User: The target is the regulatory protein RecX, and the binder is a nanobody. Where do they meet?

Target: MDTSKTYTVDEAKRKLEHYCAYQERCHKEVRQKLRDMGMIPEVIDHITVHLIEHNFLNEERFAKAFVRGKFRMKKWGKNRLVRELKFRAISKYSMDVALKEIDLDDYEQTLDDLVQKRIAQVKEPNVYKKKKKVADYLLYRGWESALVYDKINAYLK

Starting nanobody: QVQLVESGGGLVQAGDSLRLSCAASGLTFSTYILGWFRQAPGREREFVASISTEGITIYGTDSVKGRFAISRDNAKNTMYLQMNSLKPEDTAVYYCAALHKGSLSAEGLYWGQGTQVTVSS

Reply: The site joins a stretch near RecX's N-terminus, Lys5 to Glu11, with a loop and its flanking helices, Arg35 to Val43. The nanobody's CDR2 pairs backbone to backbone with a strand in the first, while framework, CDR2 and CDR3 residues cover the second. Numbering is sequential along each chain, not by an antibody scheme. Nothing here is measured: all structures and effects on binding are computed predictions.

User: Call the best design so far the template. What does a first step of Thr57Tyr and Tyr59Glu do to it?

Reply: The modelled interface deteriorates sharply. The original residues make backbone hydrogen bonds to target Lys5, Tyr7 and Val9, and both contact target Thr6. The variant cannot be placed reliably, so its contacts are unknown.

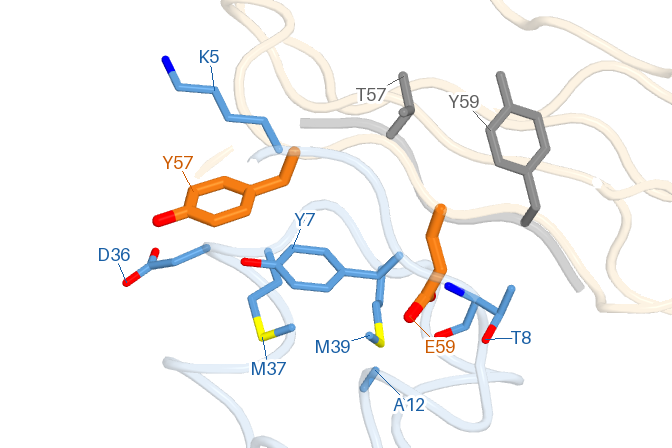
Thr57Tyr and Tyr59Glu overlaid on the earlier pose near target Lys5 and Tyr7, with old side chains gray, new ones orange and target residues blue. In every panel, a dashed line is a polar contact in that particular model; the text goes by what most predictions agree on, which may be fewer bonds.

User: And Ser52Asn with Tyr59Leu?

Reply: That is inferior by the score. Ser52 grazes target Gly38 and Tyr59 rests on target Thr6; with both replaced, no dependable pose emerges.

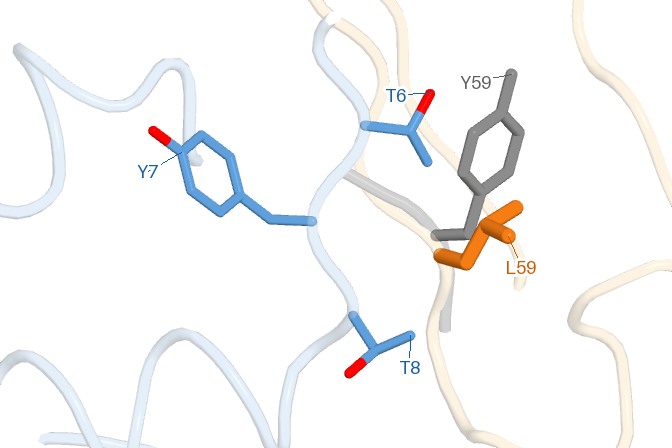
Tyr59Leu beside target Thr6, Tyr7 and Thr8.

User: What about Thr57Lys and Leu99Trp?

Reply: The modelled interface improves, and this becomes the template. Lys57 keeps the backbone pairing and lies against target Thr6 instead of hydrogen bonding to it. In CDR3, Leu99 meets only target Pro41, whereas tryptophan also reaches Arg35, Met39 and Ile40. That wider coverage may help, though neither mutation is isolated.

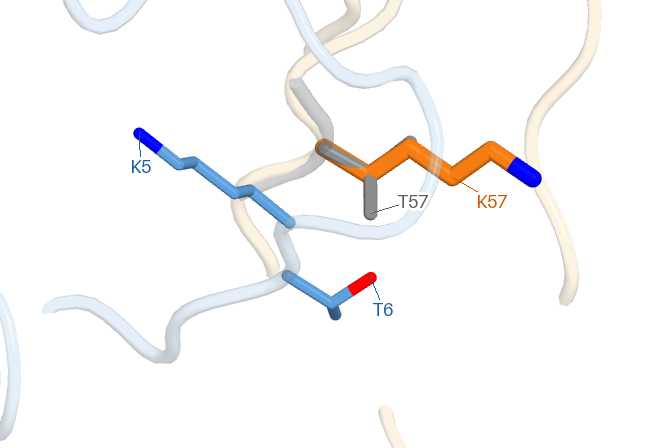
Thr57Lys beside target Lys5 and Thr6.

User: Then Lys57Gly and Trp99Gln?

Reply: They are predicted to be very damaging. Gly57 keeps the backbone bonds but loses target Thr6, and Gln99 touches only target Pro41. Lost packing and glycine's flexibility plausibly outweigh a backbone hydrogen bond gained between binder Lys101 and target Arg35.

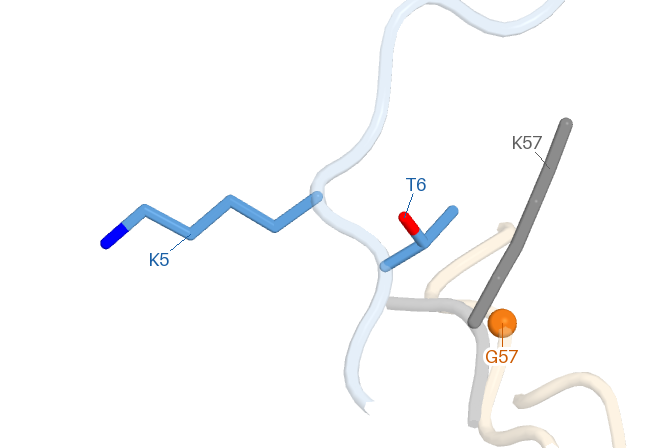
Lys57Gly near target Lys5 and Thr6.

User: How do Ile56Gln and Ile58Leu fare?

Reply: The modelled interface deteriorates. Leu58 adds contacts with target Thr8 and Val9, but Gln56 gives up target Lys5 and Tyr7, keeping only Met37. A polar amide may suit that largely nonpolar patch less well.

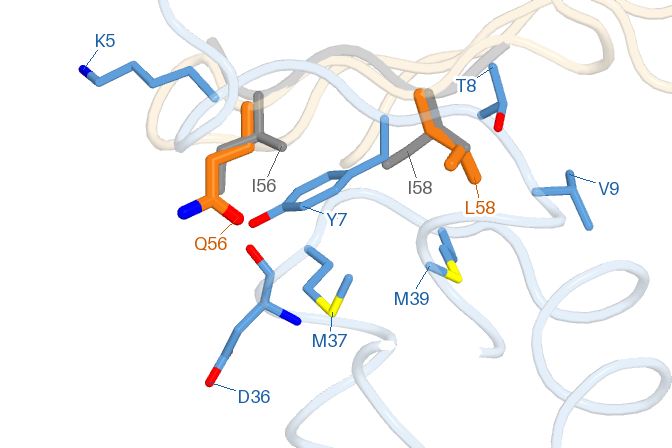
Ile56Gln and Ile58Leu among target Lys5, Tyr7, Val9 and Met37.

User: Glu54Ser with Leu104Thr?

Reply: This step is predicted to be tolerated, with essentially no change, so the template stays. Position 54 has no lasting contact either way, and Thr104 loses only a glancing touch on target Arg35.

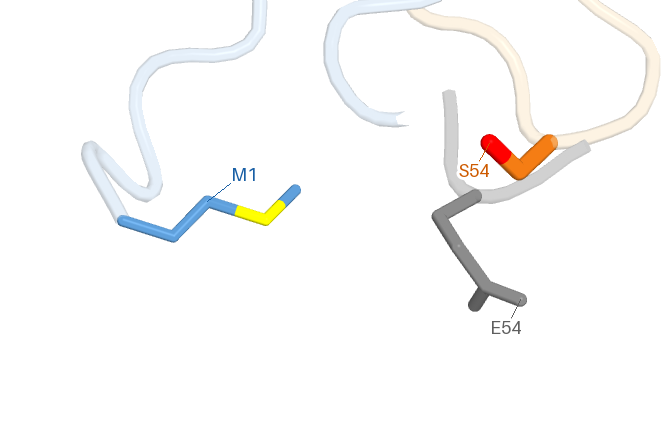
Glu54Ser with target Met1.

User: What of Gly35Phe and Tyr59Ala?

Reply: They are far inferior by the score, with no trustworthy pose. Alanine removes the ring that lies on target Thr6. Binder Gly35 has no stable target contact, but phenylalanine there might crowd its neighbours.

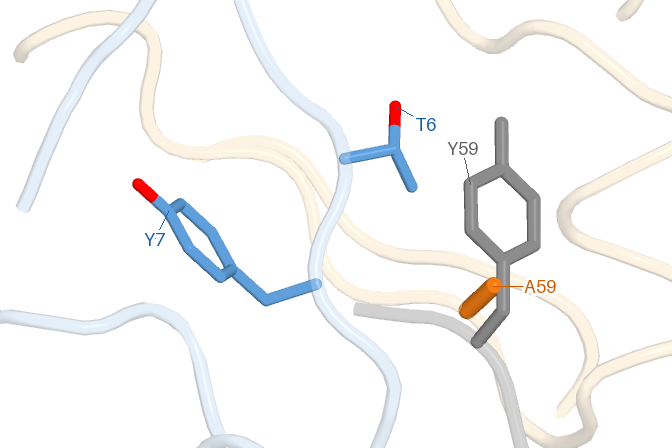
Tyr59Ala beside target Thr6 and Tyr7.

User: Suppose Glu54Ser comes with Ile56Tyr.

Reply: The pair is predicted to be damaging. Tyr56 keeps target Lys5 and Met37 but loses Tyr7. Ser54 brushes target Lys5, and binder Ser50 and Leu109 pick up target Ile40. Since Glu54Ser is tolerated in its earlier pairing, the bulky tyrosine is the likelier cause.

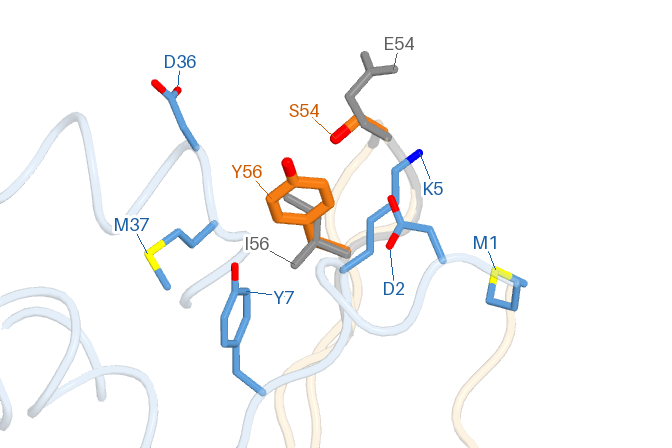
Glu54Ser and Ile56Tyr near target Lys5, Tyr7 and Met37.

User: Ser50Gly and Ser52Arg?

Reply: The modelled interface deteriorates greatly, and the placement becomes uncertain. Both serines lightly touch target Gly38, and Ser50 also grazes target Ile40. Arginine may be too long to fit against this loop.

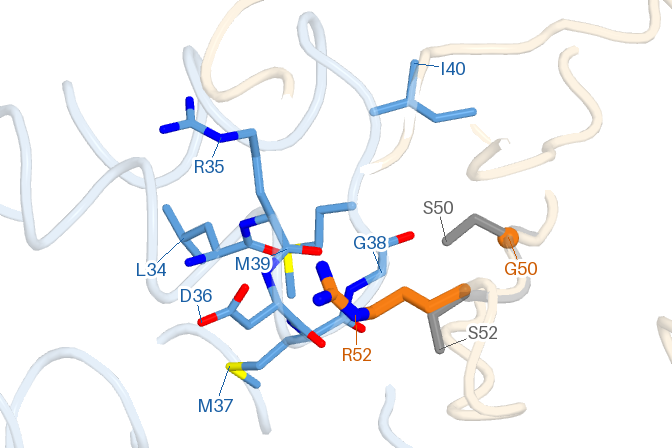
Ser50Gly and Ser52Arg overlaid on the earlier pose by target Gly38 and Ile40.

User: Ile33Asp with Ser52Phe?

Reply: That is predicted to be severely damaging, and no clear pose results. Ile33, in CDR1, sits against target Gly38, which Ser52 also skims. Burying a charge or a large ring there is probably costly.

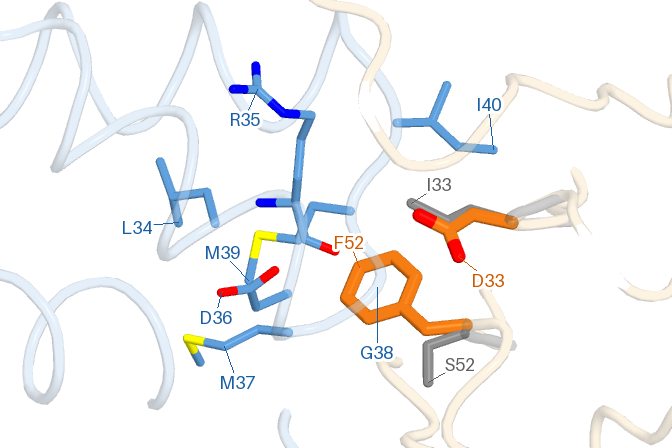
Ile33Asp and Ser52Phe superimposed on the earlier pose near target Met37, Gly38 and Met39.

User: What happens with Ile58Val and Ala97Arg?

Reply: The result is superior by the score and becomes the template. Ala97 has no steady contact, but arginine forms a salt bridge with target Glu42, which binder Arg45 relinquishes. Val58 keeps target Met39 and loses Tyr7. The new charge pairing is a plausible source of the gain, though the mutations come together.

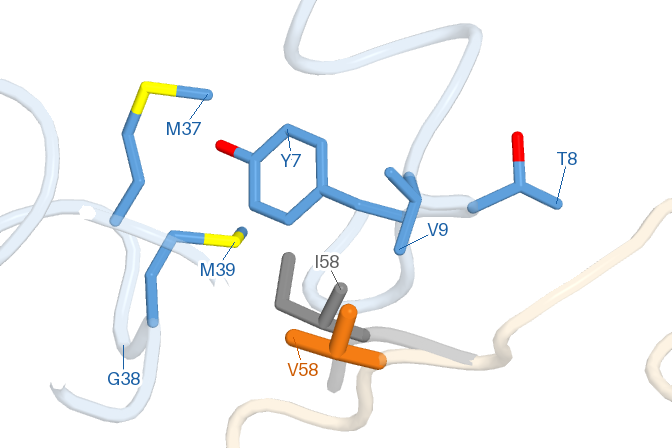
Ile58Val near target Tyr7 and Met39.

User: Ile56Leu and Tyr59Ser?

Reply: These are far inferior by the score. Ile56 nestles against target Lys5, Tyr7, Met37 and Gly38, and Tyr59 lies along the target strand. The variant has no reliable pose to compare.

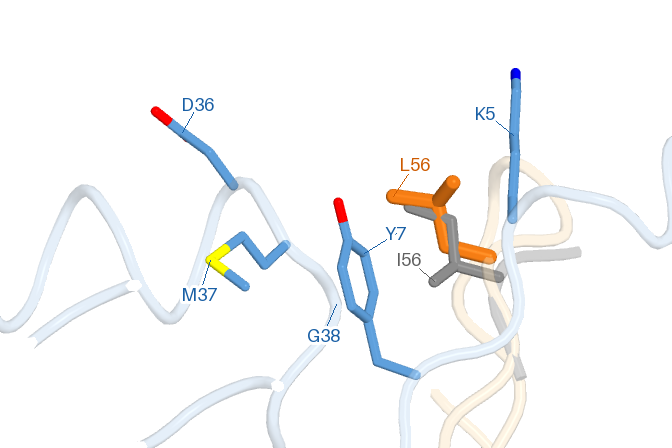
Ile56Leu among target Lys5, Tyr7, Met37 and Gly38.

User: And Ile56Lys with Tyr59Arg?

Reply: The modelled interface deteriorates badly, leaving the pose unresolved. Two flexible, positive side chains replace the groups resting on target Thr6, Tyr7 and Met37, and target Lys5 may repel them.

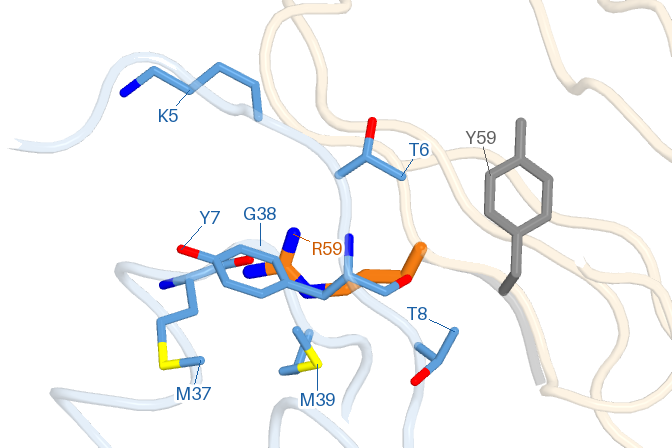
Tyr59Arg overlaid on the earlier pose beside target Thr6, Tyr7 and Thr8.

User: How about Trp99Ala and Leu109Met?

Reply: This step is predicted to be advantageous, and both mutations enter the template. Trp99, by now touching target Ile40, Pro41 and Glu42, shrinks to an alanine touching just Pro41. Met109 reaches that proline too, where leucine has no steady contact. Binder Ile33 and Ser50 gain packing against target Ile40, and binder Ser52 against target Gly38, suggesting that the loop settles closer.

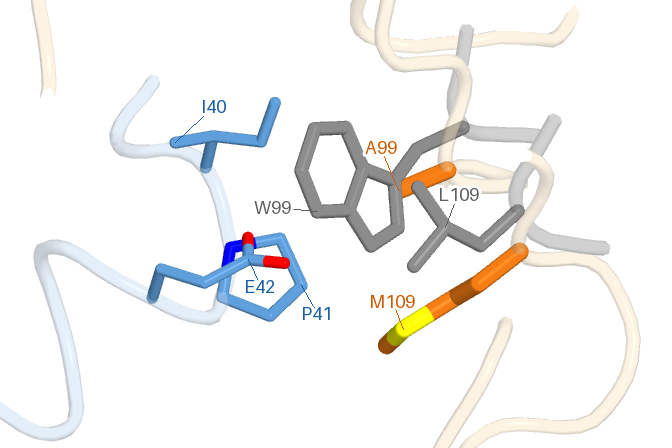
Trp99Ala and Leu109Met around target Ile40, Pro41 and Glu42.

User: Lys57Arg with Tyr59Gln?

Reply: By the score, that is greatly inferior. Both positions keep their backbone bonds and their contact with target Thr6. Elsewhere, binder Ile56 loses target Gly38, and binder Lys65 loses its salt bridge to target Glu11. The contacts at the mutated positions do not explain the drop.

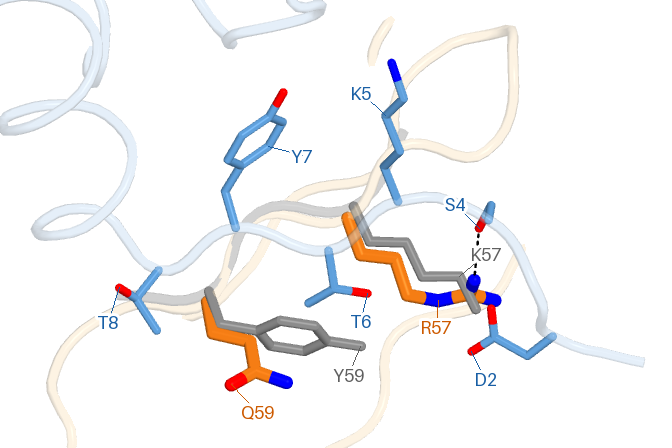
Lys57Arg and Tyr59Gln along target Lys5, Thr6 and Tyr7.

User: Ser50Phe and Gly102Leu?

Reply: They are predicted to be highly damaging, with no credible placement. Ser50 lies against target Ile40, where a ring probably lacks room. Gly102 has no regular contact, but replacing it could reshape CDR3.

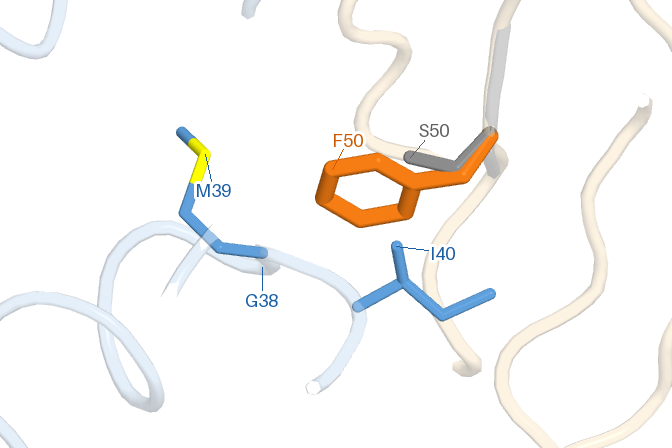
Ser50Phe superimposed on the earlier pose by target Gly38, Met39 and Ile40.

User: Ser50Gly with Ser52Thr?

Reply: The modelled interface deteriorates steeply, and the pose is again uncertain. The serines fit against target Ile40 and Gly38, so even removing one small side chain and branching the other may upset the fit.

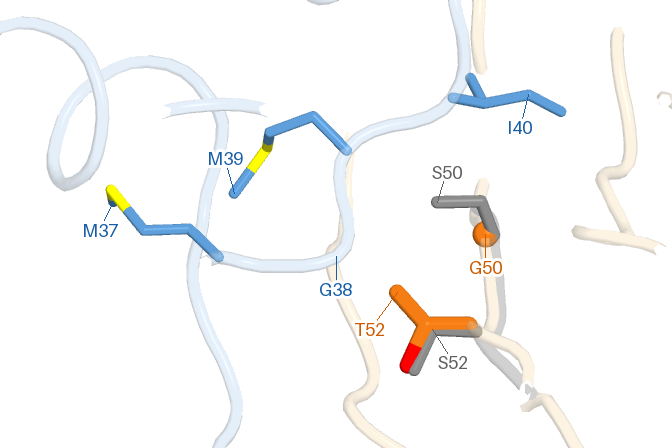
Ser50Gly and Ser52Thr overlaid on the earlier pose near target Gly38 and Ile40.

User: Ile56Tyr and Lys101Ser?

Reply: The pair is inferior by the score. Tyr56 retains target Lys5 but loses Tyr7, Met37 and Gly38. Ser101 makes a backbone hydrogen bond to target Arg35, which lysine only brushes, but this apparently does not compensate.

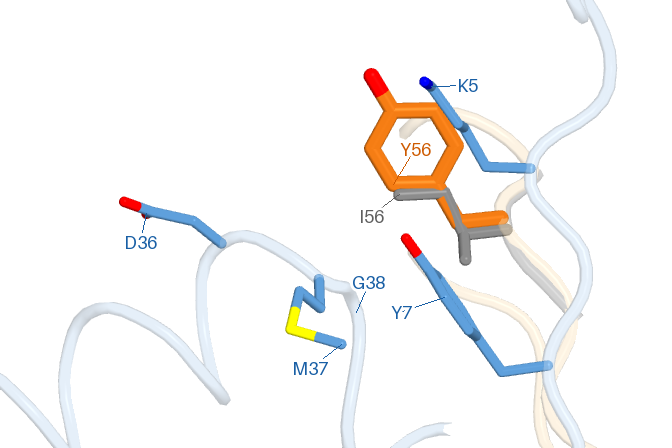
Ile56Tyr near target Lys5, Tyr7 and Met37.

User: Which design is best overall?

Reply: The template carrying Thr57Lys, Ile58Val, Ala97Arg, Leu99Ala and Leu109Met. It is far superior to the start by the score, and its interface is predicted with confidence.

Final nanobody: QVQLVESGGGLVQAGDSLRLSCAASGLTFSTYILGWFRQAPGREREFVASISTEGIKVYGTDSVKGRFAISRDNAKNTMYLQMNSLKPEDTAVYYCRAAHKGSLSAEGMYWGQGTQVTVSS

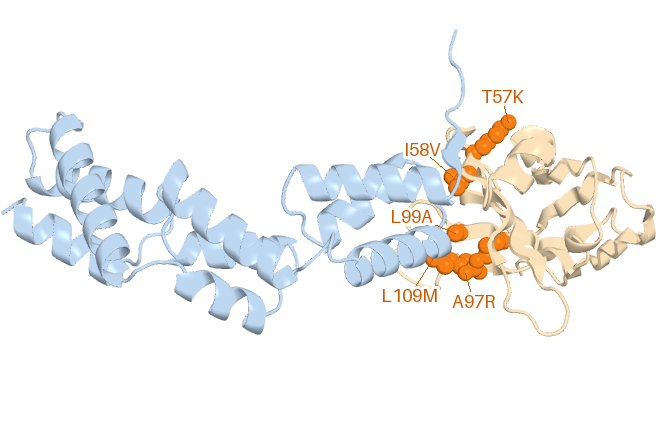
The whole final complex, with RecX pale blue, the nanobody pale orange and side chains that differ from the start as orange spheres.

User: So what does this target want from a binder?

Reply: Along the target strand, the predictions favor backbone pairing through binder positions 57 and 59, with Lys57 and Tyr59 lying on target Thr6. Branched nonpolar residues suit positions 56 and 58, against target Tyr7, Met37 and Met39.

At the target loop, they favor small serines at binder positions 50 and 52, and hydrophobic Ile33, Phe37 and Phe47 around target Ile40. Target Pro41 takes nonpolar cover: binder Trp99 serves, but Ala99 with Met109 is preferred. Positive Arg97 and Lys65 on the binder pair with target Glu42 and Glu11.

The predictions argue against replacing the binder's Tyr59, Ile56, Ser50 or Ser52, or putting a charge at position 33. Every such step fares worse, although each carries two mutations, so the individual costs remain inferences.